User: The target is a DUF1871 domain-containing protein from Spirosoma: MIRLGELRNQIYESIDTLLWEEWDPIAINNIAPRDEYQSYTPQLYSLAINGAAIDEVADALLRIEQEKMGLDGDSQHCRAVAEKIVAVTKKLALG

The starting antibody Fv, numbered sequentially along each chain, is: VH: QVQLVESGGGVVQPGRSLRLSCAASGFTSGIYFEHWVRQAPGKGLEWVAVIWQDGGKKYYTDSVKGRFTISRDNSKNTLYLQMNTLRAEDTAVYYCARGFLQPDPRIPFKMDVWGKGTTVTVSS VL: DIQMTQSPSSLSASVGDRVTITCRASQSISDYLNWYQQKPGKAPKLLIYAASSLESGVPSRFSGSGSGTDFTLTISSLQPEDFATYYCQQIDVLPLTFGGGTKVEIK

The predicted pose of the binder on its target:
Amino acid sequence: MIRLGELRNQIYESIDTLLWEEWDPIAINNIAPRDEYQSYTPQLYSLAINGAAIDEVADALLRIEQEKMGLDGDSQHCRAVAEKIVAVTKKLALG
Amino acid sequence: QVQLVESGGGVVQPGRSLRLSCAASGFTSGIYFEHWVRQAPGKGLEWVAVIWQDGGKKYYTDSVKGRFTISRDNSKNTLYLQMNTLRAEDTAVYYCARGFLQPDPRIPFKMDVWGKGTTVTVSS
Amino acid sequence: DIQMTQSPSSLSASVGDRVTITCRASQSISDYLNWYQQKPGKAPKLLIYAASSLESGVPSRFSGSGSGTDFTLTISSLQPEDFATYYCQQIDVLPLTFGGGTKVEIK
Repeated sequence: MIRLGELRNQIYESIDTLLWEEWDPIAINNIAPRDEYQSYTPQLYSLAINGAAIDEVADALLRIEQEKMGLDGDSQHCRAVAEKIVAVTKKLALG
Repeated sequence: QVQLVESGGGVVQPGRSLRLSCAASGFTSGIYFEHWVRQAPGKGLEWVAVIWQDGGKKYYTDSVKGRFTISRDNSKNTLYLQMNTLRAEDTAVYYCARGFLQPDPRIPFKMDVWGKGTTVTVSS
Repeated sequence: DIQMTQSPSSLSASVGDRVTITCRASQSISDYLNWYQQKPGKAPKLLIYAASSLESGVPSRFSGSGSGTDFTLTISSLQPEDFATYYCQQIDVLPLTFGGGTKVEIK
């Protein structure tokens, strides 16, 4: 059974998981509530669905680190996470 | 802004083959799926097939499995339906359509872009 | 496959009437339901997506409701341009099945 309607949820949950498991820029994924980064998921989902390039997604992650979290920002890490976000979106949505 | 135009319809005898094309024009951003939907004379709409944007996944309604092949040529922005072993019950107007994932995660995918249709008549 | 049972198959109505069309899915499809309008010789036009969301450019007299298995399209005050055939379609599970259609005719 192929549930085409579930696809948006699969992509959204994959991105949400990447933010919690892989991004985690303040290193709290073993002590904070699971929802700590979930307010950022809609923005990254929208970028991914609109076909944003890896650099655009990485810049969005970096901007959150710098502007919302007050960090210097780790652009290499943001790019690594952005690559995974784009890859999972492509795998699930483009075939 | 995307426009879809089908072509390749015609009158053919049972058992013959026909290839439909759906040319897309205009700019498209985002993630979409391409579909064929048909409508027999005086009847309702019947979904036929879907293809993922990169051509990797395909799905068909049972009545056409093994006879029809959906494909696309990304360099030409064109969707195809190869129809083999045609039967009288395949007589219909064939539409191509696109369904888009929405950037707002609260909104399910929409199927909002349709071509004008091309007519296939299979008669003995 | 998910069967979509649409009713009535046809109806006659006057300009200004409230029109209600129903669609029932053979299993839960959450809110994964579209409504279309089709005029003779034309392609279907999306009216409602996600069961209740109005597509851009569609007049506000069209509304959709329902979730799970039972869905309704309502035209609050029928206009001359609304005489057409209406289809529901589930978009949850492949194949993406349509209802049988409802022809709305002038009385």

Advisor: Nothing here comes from an assay: all structures and effects on binding are a model's predictions.

User: What happens with VH D104→F, VL Y32→M and VL L96→I?

Advisor: This mutant is expected to be a much weaker binder, so the starting design remains the incumbent. VL Y32 hydrogen-bonds to target N9 and the backbone of target G5, which methionine probably cannot reproduce. VL L96 rests against target L4, while VH D104 only grazes target Y45. The mutant has no reliable pose, so its contacts are unknown.

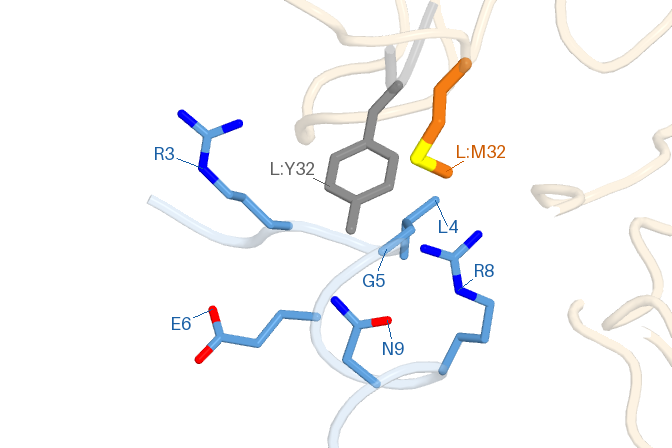
VL Y32→M, old side chain gray and new orange, with target G5, R8 and N9 in blue. Each close-up shows one of several predicted models, with close polar atoms joined by dashes; the text counts only contacts that most of the models share.

User: How about VH P105→W, VH P108→Y and VL D92→Y?

Advisor: A much weaker binder is expected. In the incumbent, VH P105 sits against target Y12, P42 and Y45, VH P108 meets target R8, and VL D92 forms a salt bridge with target R3. The mutant cannot be placed confidently, but three aromatic rings may crowd the site, and that charge pair is no longer possible.

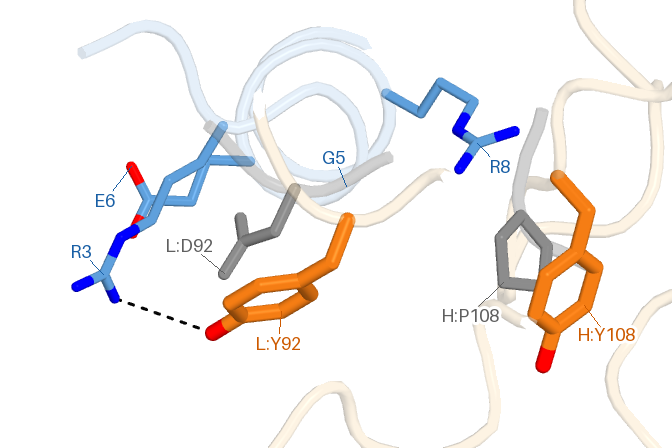
VL D92→Y and VH P108→Y with target R3, G5 and R8.

User: What do VH I31→Y, VH L101→Y and VL V93→P do?

Advisor: They are expected to make a stronger binder, and all three carry forward into the new incumbent. VH Y31, in CDR-H1, keeps isoleucine's contacts with target I49, A93 and L94 and adds T89 and K90. VH Y101, in CDR-H3, retains target I49 and trades L7 for R8, I11 and A93. VL P93 touches target R3 as well as M1.

Elsewhere, VH G30 gains a backbone hydrogen bond to target N50, while VL I91 loses one to target G5. The tyrosine rings plausibly cover this largely nonpolar helical surface more fully, though no single mutation can take the credit.

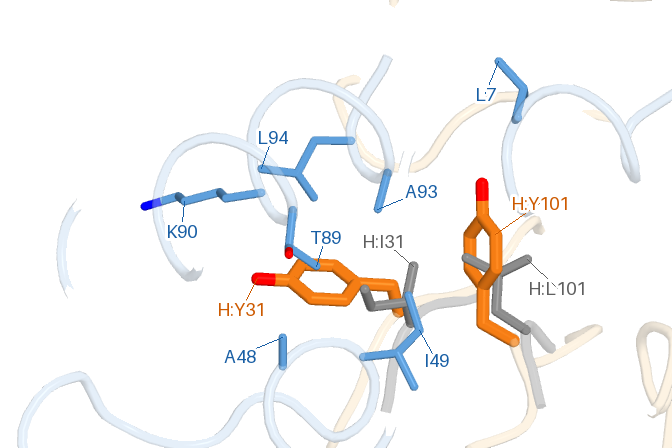
VH I31→Y and VH L101→Y with target I49, T89, K90 and A93.

User: And VH D54→G, VL Y32→F and VL L94→H?

Advisor: Against the new incumbent, this is expected to be a far weaker binder. VH G54 keeps the backbone bond to target L94 but stops packing against target L94 and G95. VL F32 touches target G5 but, lacking a hydroxyl, loses the hydrogen bond to target R8. VL H94 still meets target L4 yet gives up both packing and backbone bonding with target I2. These losses probably add up.

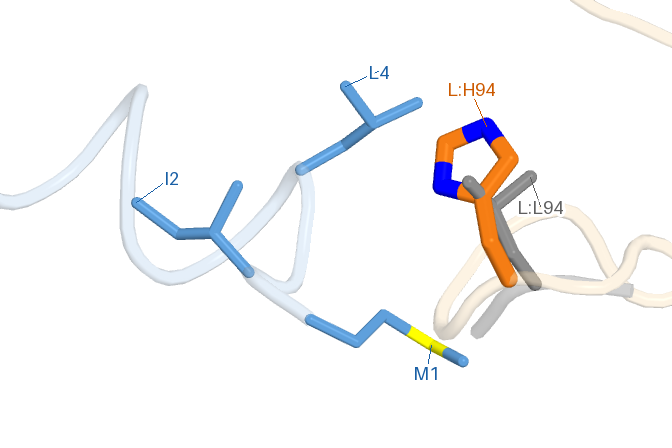
VL L94→H beside target M1, I2 and L4.

User: What follows from VH Y31→S, Y101→H and R106→W?

Advisor: The expectation is a much weaker binder. Serine is probably too short to span target I49 through to the T89 and A93 helix as VH Y31 does, and histidine offers target I11 and I49 a smaller, more polar ring. VH R106 only brushes target R8 beforehand. With no dependable pose, this remains inference.

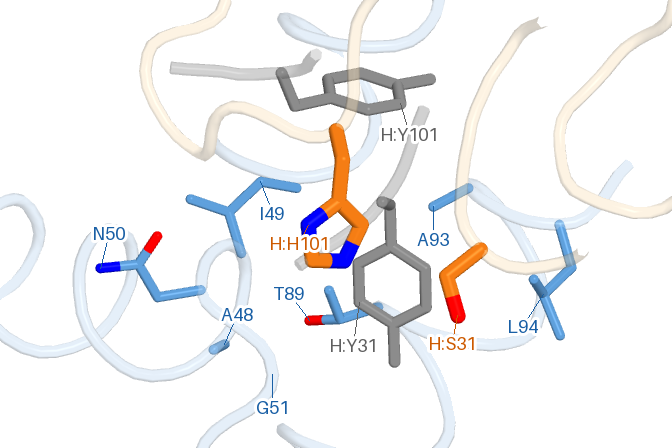
VH Y101→H and VH Y31→S, laid onto the incumbent's pose, with target I49, T89 and A93.

User: How does the mutant with VH F109→E, VL Y32→K and VL L94→Y fare?

Advisor: It is expected to be a far weaker binder, and its placement is uncertain. VH F109 and VL L94 both lie against target L4, a hydrophobic side chain that should suit glutamate poorly. Lysine at VL 32 may also repel target R8, where tyrosine makes a hydrogen bond.

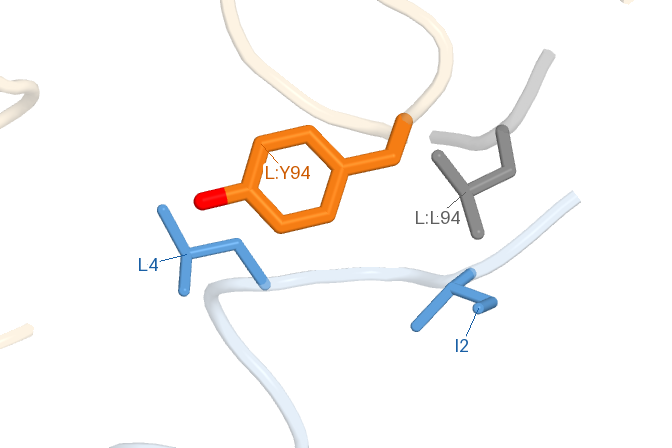
VL L94→Y with target I2 and L4.

User: What about VH G30→S, VH Y101→V and VL P93→V?

Advisor: Together they are expected to give a much weaker binder. No trustworthy pose emerges. Valine likely cannot match VH Y101's reach across target R8, I11, I49 and A93, and replacing glycine might disturb the backbone bond to target N50. VL 93, beside target M1 and R3, simply returns to its starting residue.

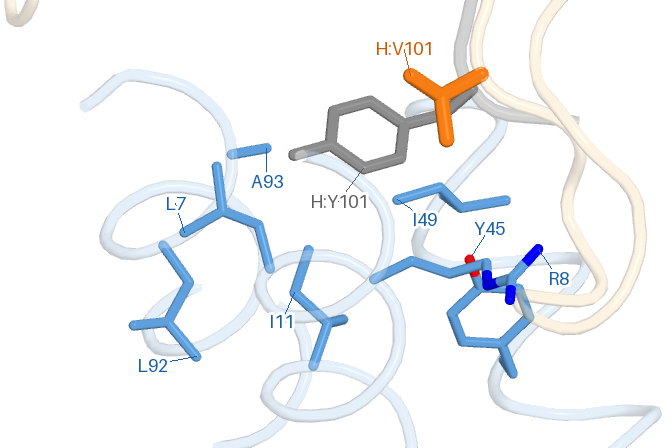
VH Y101→V, overlaid on the incumbent's pose, with target R8, I11, I49 and A93.

User: Suppose the mutations are VH Y31→W, VH D54→E and VL D92→N?

Advisor: Then a far weaker binder is expected. Tryptophan may be too bulky where VH Y31 fits against target I49 and A93. Glutamate lengthens a side chain already touching target L94 and G95, and asparagine removes a negative charge near target R3. The modelled complex is too uncertain to separate these possibilities.

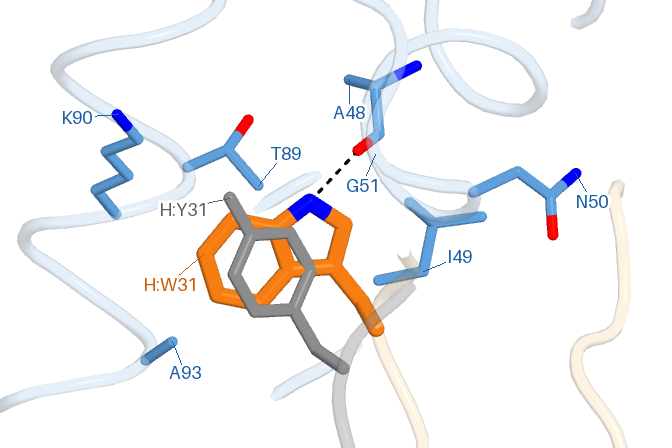
VH Y31→W among target I49, T89, K90 and A93.

User: What is the effect of VH Q53→W, VH P108→Y and VL Q27→V?

Advisor: This combination is expected to be a much weaker binder, with no credible pose. In the incumbent, VH Q53 leans on target L94, while VH P108 and VL Q27 only skim target R8 and M1, respectively. Those light contacts explain little, although the large rings may not fit.

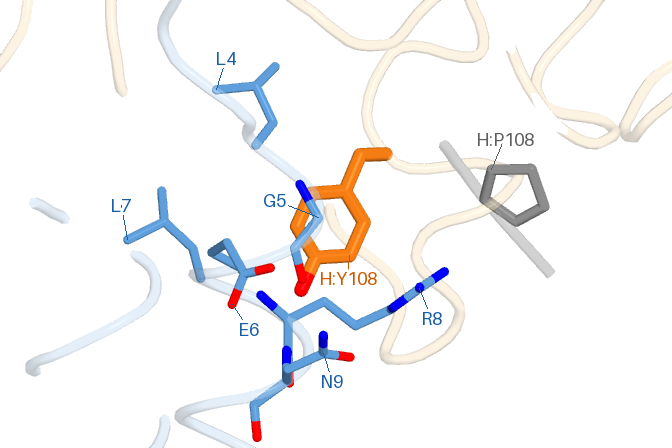
VH P108→Y, superimposed on the incumbent's pose, with target G5, R8 and N9.

User: And VH G30→Q, Y31→L and D54→N?

Advisor: The result is expected to be a far weaker binder. VH Q30 loses the backbone bond to target N50, and VH L31 keeps only target I49. VH N54 leaves target L94 and sits loosely near target A48 to G51. CDR-H3 also loses packing with target Y45 and S46, suggesting that the whole binder shifts.

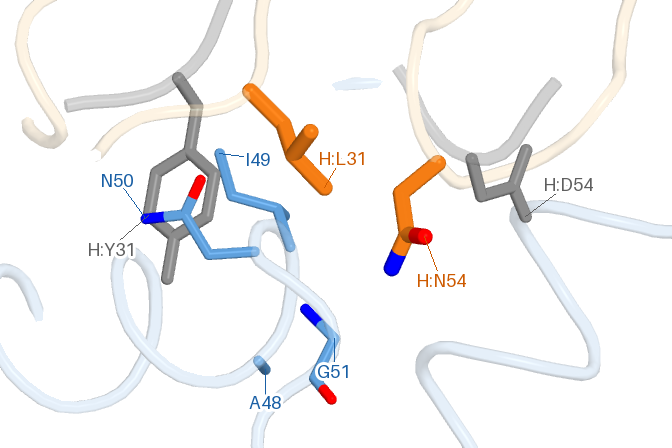
VH Y31→L and VH D54→N, with the old binder laid onto the new pose, near target A48, I49, N50 and G51.

User: How do VH Y59→F, VH Y101→F and VL L94→F compare?

Advisor: A weaker binder is expected, though the drop is smaller than the earlier ones. VH F101 retains target I11, I49 and A93, exchanging R8 for L7, so the ring seems to preserve much of tyrosine's role. The cost may lie at target I2: VH F59 hardly reaches it, and VL F94 loses its packing and backbone bond there. New contacts from VH K57 to target I2 and VL Y32 to target G5 apparently do not compensate.

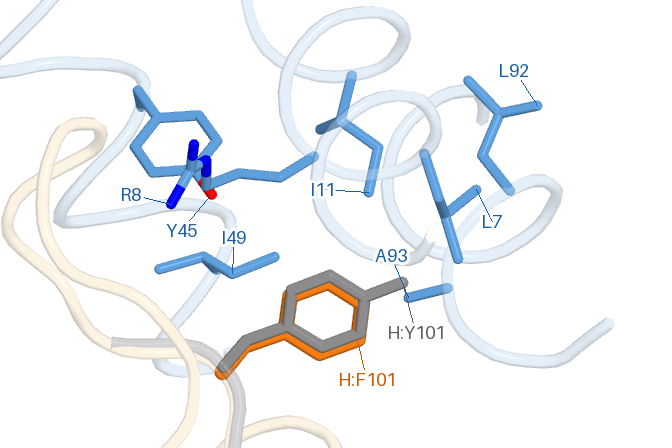
VH Y101→F with target L7, R8, I11, I49 and A93.

User: What comes of VH Y101→E, VH P105→V and VL D92→S?

Advisor: This mutant is expected to be a much weaker binder. Its geometry is unresolved, but glutamate would bring a charge to nonpolar target I11 and I49. Valine may loosen the loop where VH P105 meets target Y12 and Y45, and serine may not sustain VL D92's bonds to the backbone of target L4 and G5.

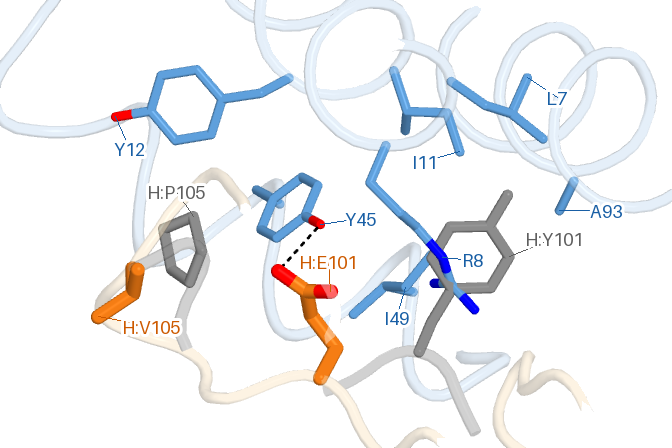
VH Y101→E and VH P105→V with target I11, Y12, Y45 and I49.

User: What about VH Y31→I, Y101→L and Q102→F?

Advisor: They are expected to yield a far weaker binder. VH I31 makes a backbone bond to target I49 but loses target T89, K90 and L94, and VH L101 loses target I11 and A93. Hydrogen bonds from VH D54 to target L94 and VL Y32 to target R8 also disappear. Since both tyrosines revert to their starting residues, this supports their value, although VH F102, only grazing target Y45, could contribute to the drop.

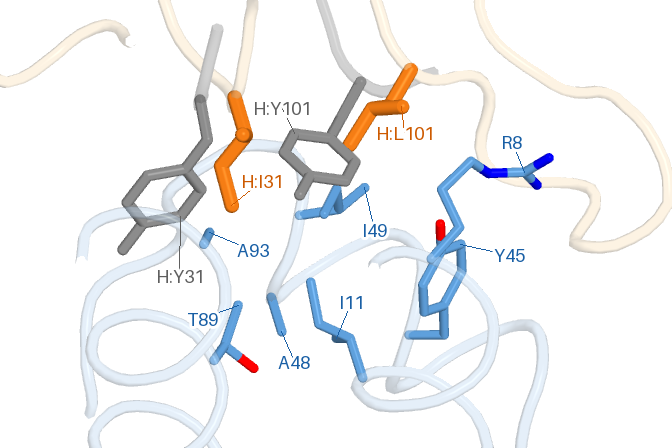
VH Y31→I and VH Y101→L with target R8, I11, I49 and A93.

User: And VH Y59→R, VH F109→W and VL P93→L?

Advisor: This is expected to be a stronger binder, and it becomes the incumbent with all three mutations. Each position keeps its partners: VH R59 meets target I2, VH W109 target L4, and VL L93 target M1 and R3. Nearby, VH P108 now packs against target G5 and R8, and the backbone hydrogen bond to target R8 passes from VH I107 to VH R106, while VL D92 loses some contact with target L4. Tryptophan and leucine may fill space better, but the contacts do not clearly explain the gain.

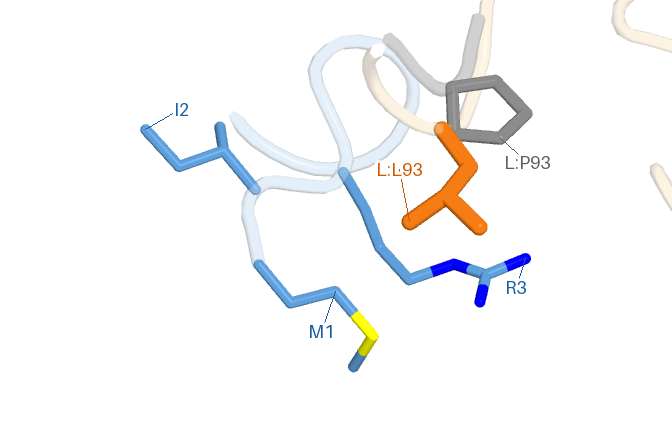
VL P93→L beside target M1, I2 and R3.

User: What happens with VH Y31→L, Y101→I and Q102→L?

Advisor: Relative to the updated incumbent, a much weaker binder is expected. The pose is unreliable, but both rings around target I49 and A93 give way to smaller aliphatic groups, probably leaving that surface less covered. VH Q102 has only marginal contact with target Y45 and I49 to lose.

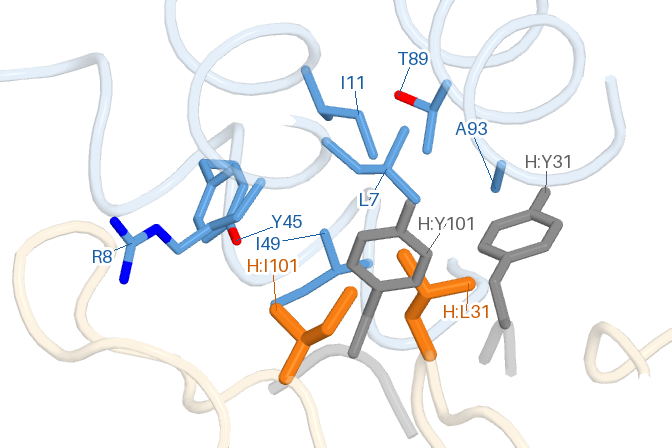
VH Y31→L and VH Y101→I with target I11, I49, T89 and A93.

User: How about VH Y101→L, I107→T and P108→A?

Advisor: That mutant is expected to be a far weaker binder. VH L101 touches target L7 and I49 but no longer R8, I11 or A93. VH A108 loses proline's packing against target G5 and R8, while VH 107 stays peripheral. Hydrogen bonds from VH G30 to target N50 and VL Y32 to target E6 also vanish, suggesting that trimming CDR-H3 unsettles neighbouring loops.

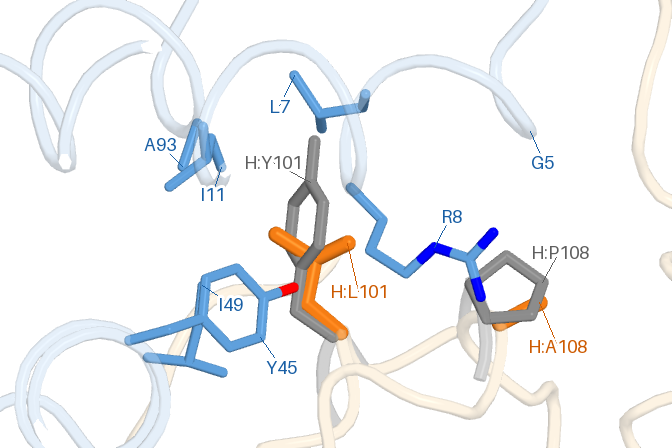
VH Y101→L and VH P108→A with target G5, L7, R8 and I49.

User: What do VH K57→L, VH I107→D and VL L93→F do?

Advisor: They are expected to produce a much weaker binder, so the incumbent stands. VH K57 and I107 scarcely reach target I2 and R8, respectively, whereas VL L93 lies against target M1 and R3, where phenylalanine might fit poorly. Without a convincing pose, the cause stays unclear.

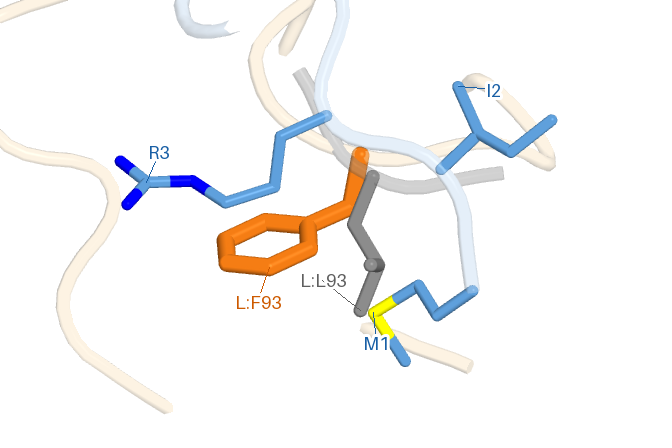
VL L93→F with target M1, I2 and R3.

User: Which design is best overall, and what does this target want?

Advisor: The best carries VH I31→Y, Y59→R, L101→Y and F109→W, plus VL V93→L. It has a confidently modelled interface and is expected to be a much stronger binder than the starting design.

Its sequence is: VH: QVQLVESGGGVVQPGRSLRLSCAASGFTSGYYFEHWVRQAPGKGLEWVAVIWQDGGKKRYTDSVKGRFTISRDNSKNTLYLQMNTLRAEDTAVYYCARGFYQPDPRIPWKMDVWGKGTTVTVSS VL: DIQMTQSPSSLSASVGDRVTITCRASQSISDYLNWYQQKPGKAPKLLIYAASSLESGVPSRFSGSGSGTDFTLTISSLQPEDFATYYCQQIDLLPLTFGGGTKVEIK

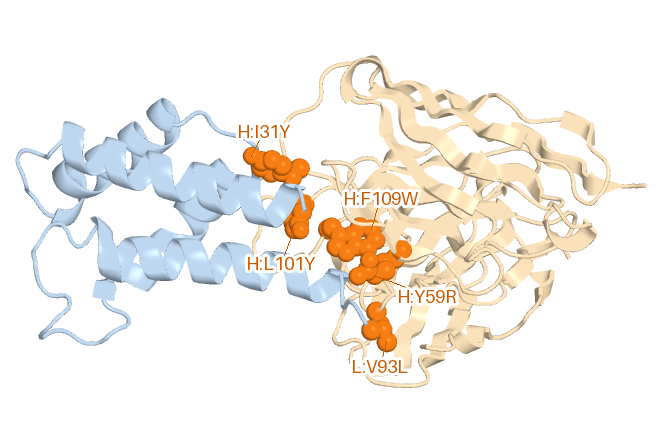
The whole final complex, target pale blue and binder pale orange, with side chains that differ from the start as orange spheres.

Because the mutations always come in groups, preferences at single positions are inferences. The predictions favor tyrosines at VH 31 and 101, covering the helical surface around target I49 and A93. Around target I2 and L4, they favor hydrophobic packing from VH F33, W52 and W109 and VL L94 and L96, with VH R59 alongside and VL L93 against target M1 and R3.

They also favor keeping the polar anchors: VL D92 pairing with target R3, VL Y32 hydrogen-bonding to target E6 and R8, and backbone bonds from VH G30, VH D54 and VL L94 to target N50, L94 and I2, respectively. Prolines at VH 105 and 108 appear to suit the surface near target R8, Y12 and Y45.

The predictions argue against shrinking either VH tyrosine, putting acidic side chains against the hydrophobic patches, and placing rings at VL 94 or bulky aromatics in place of those prolines.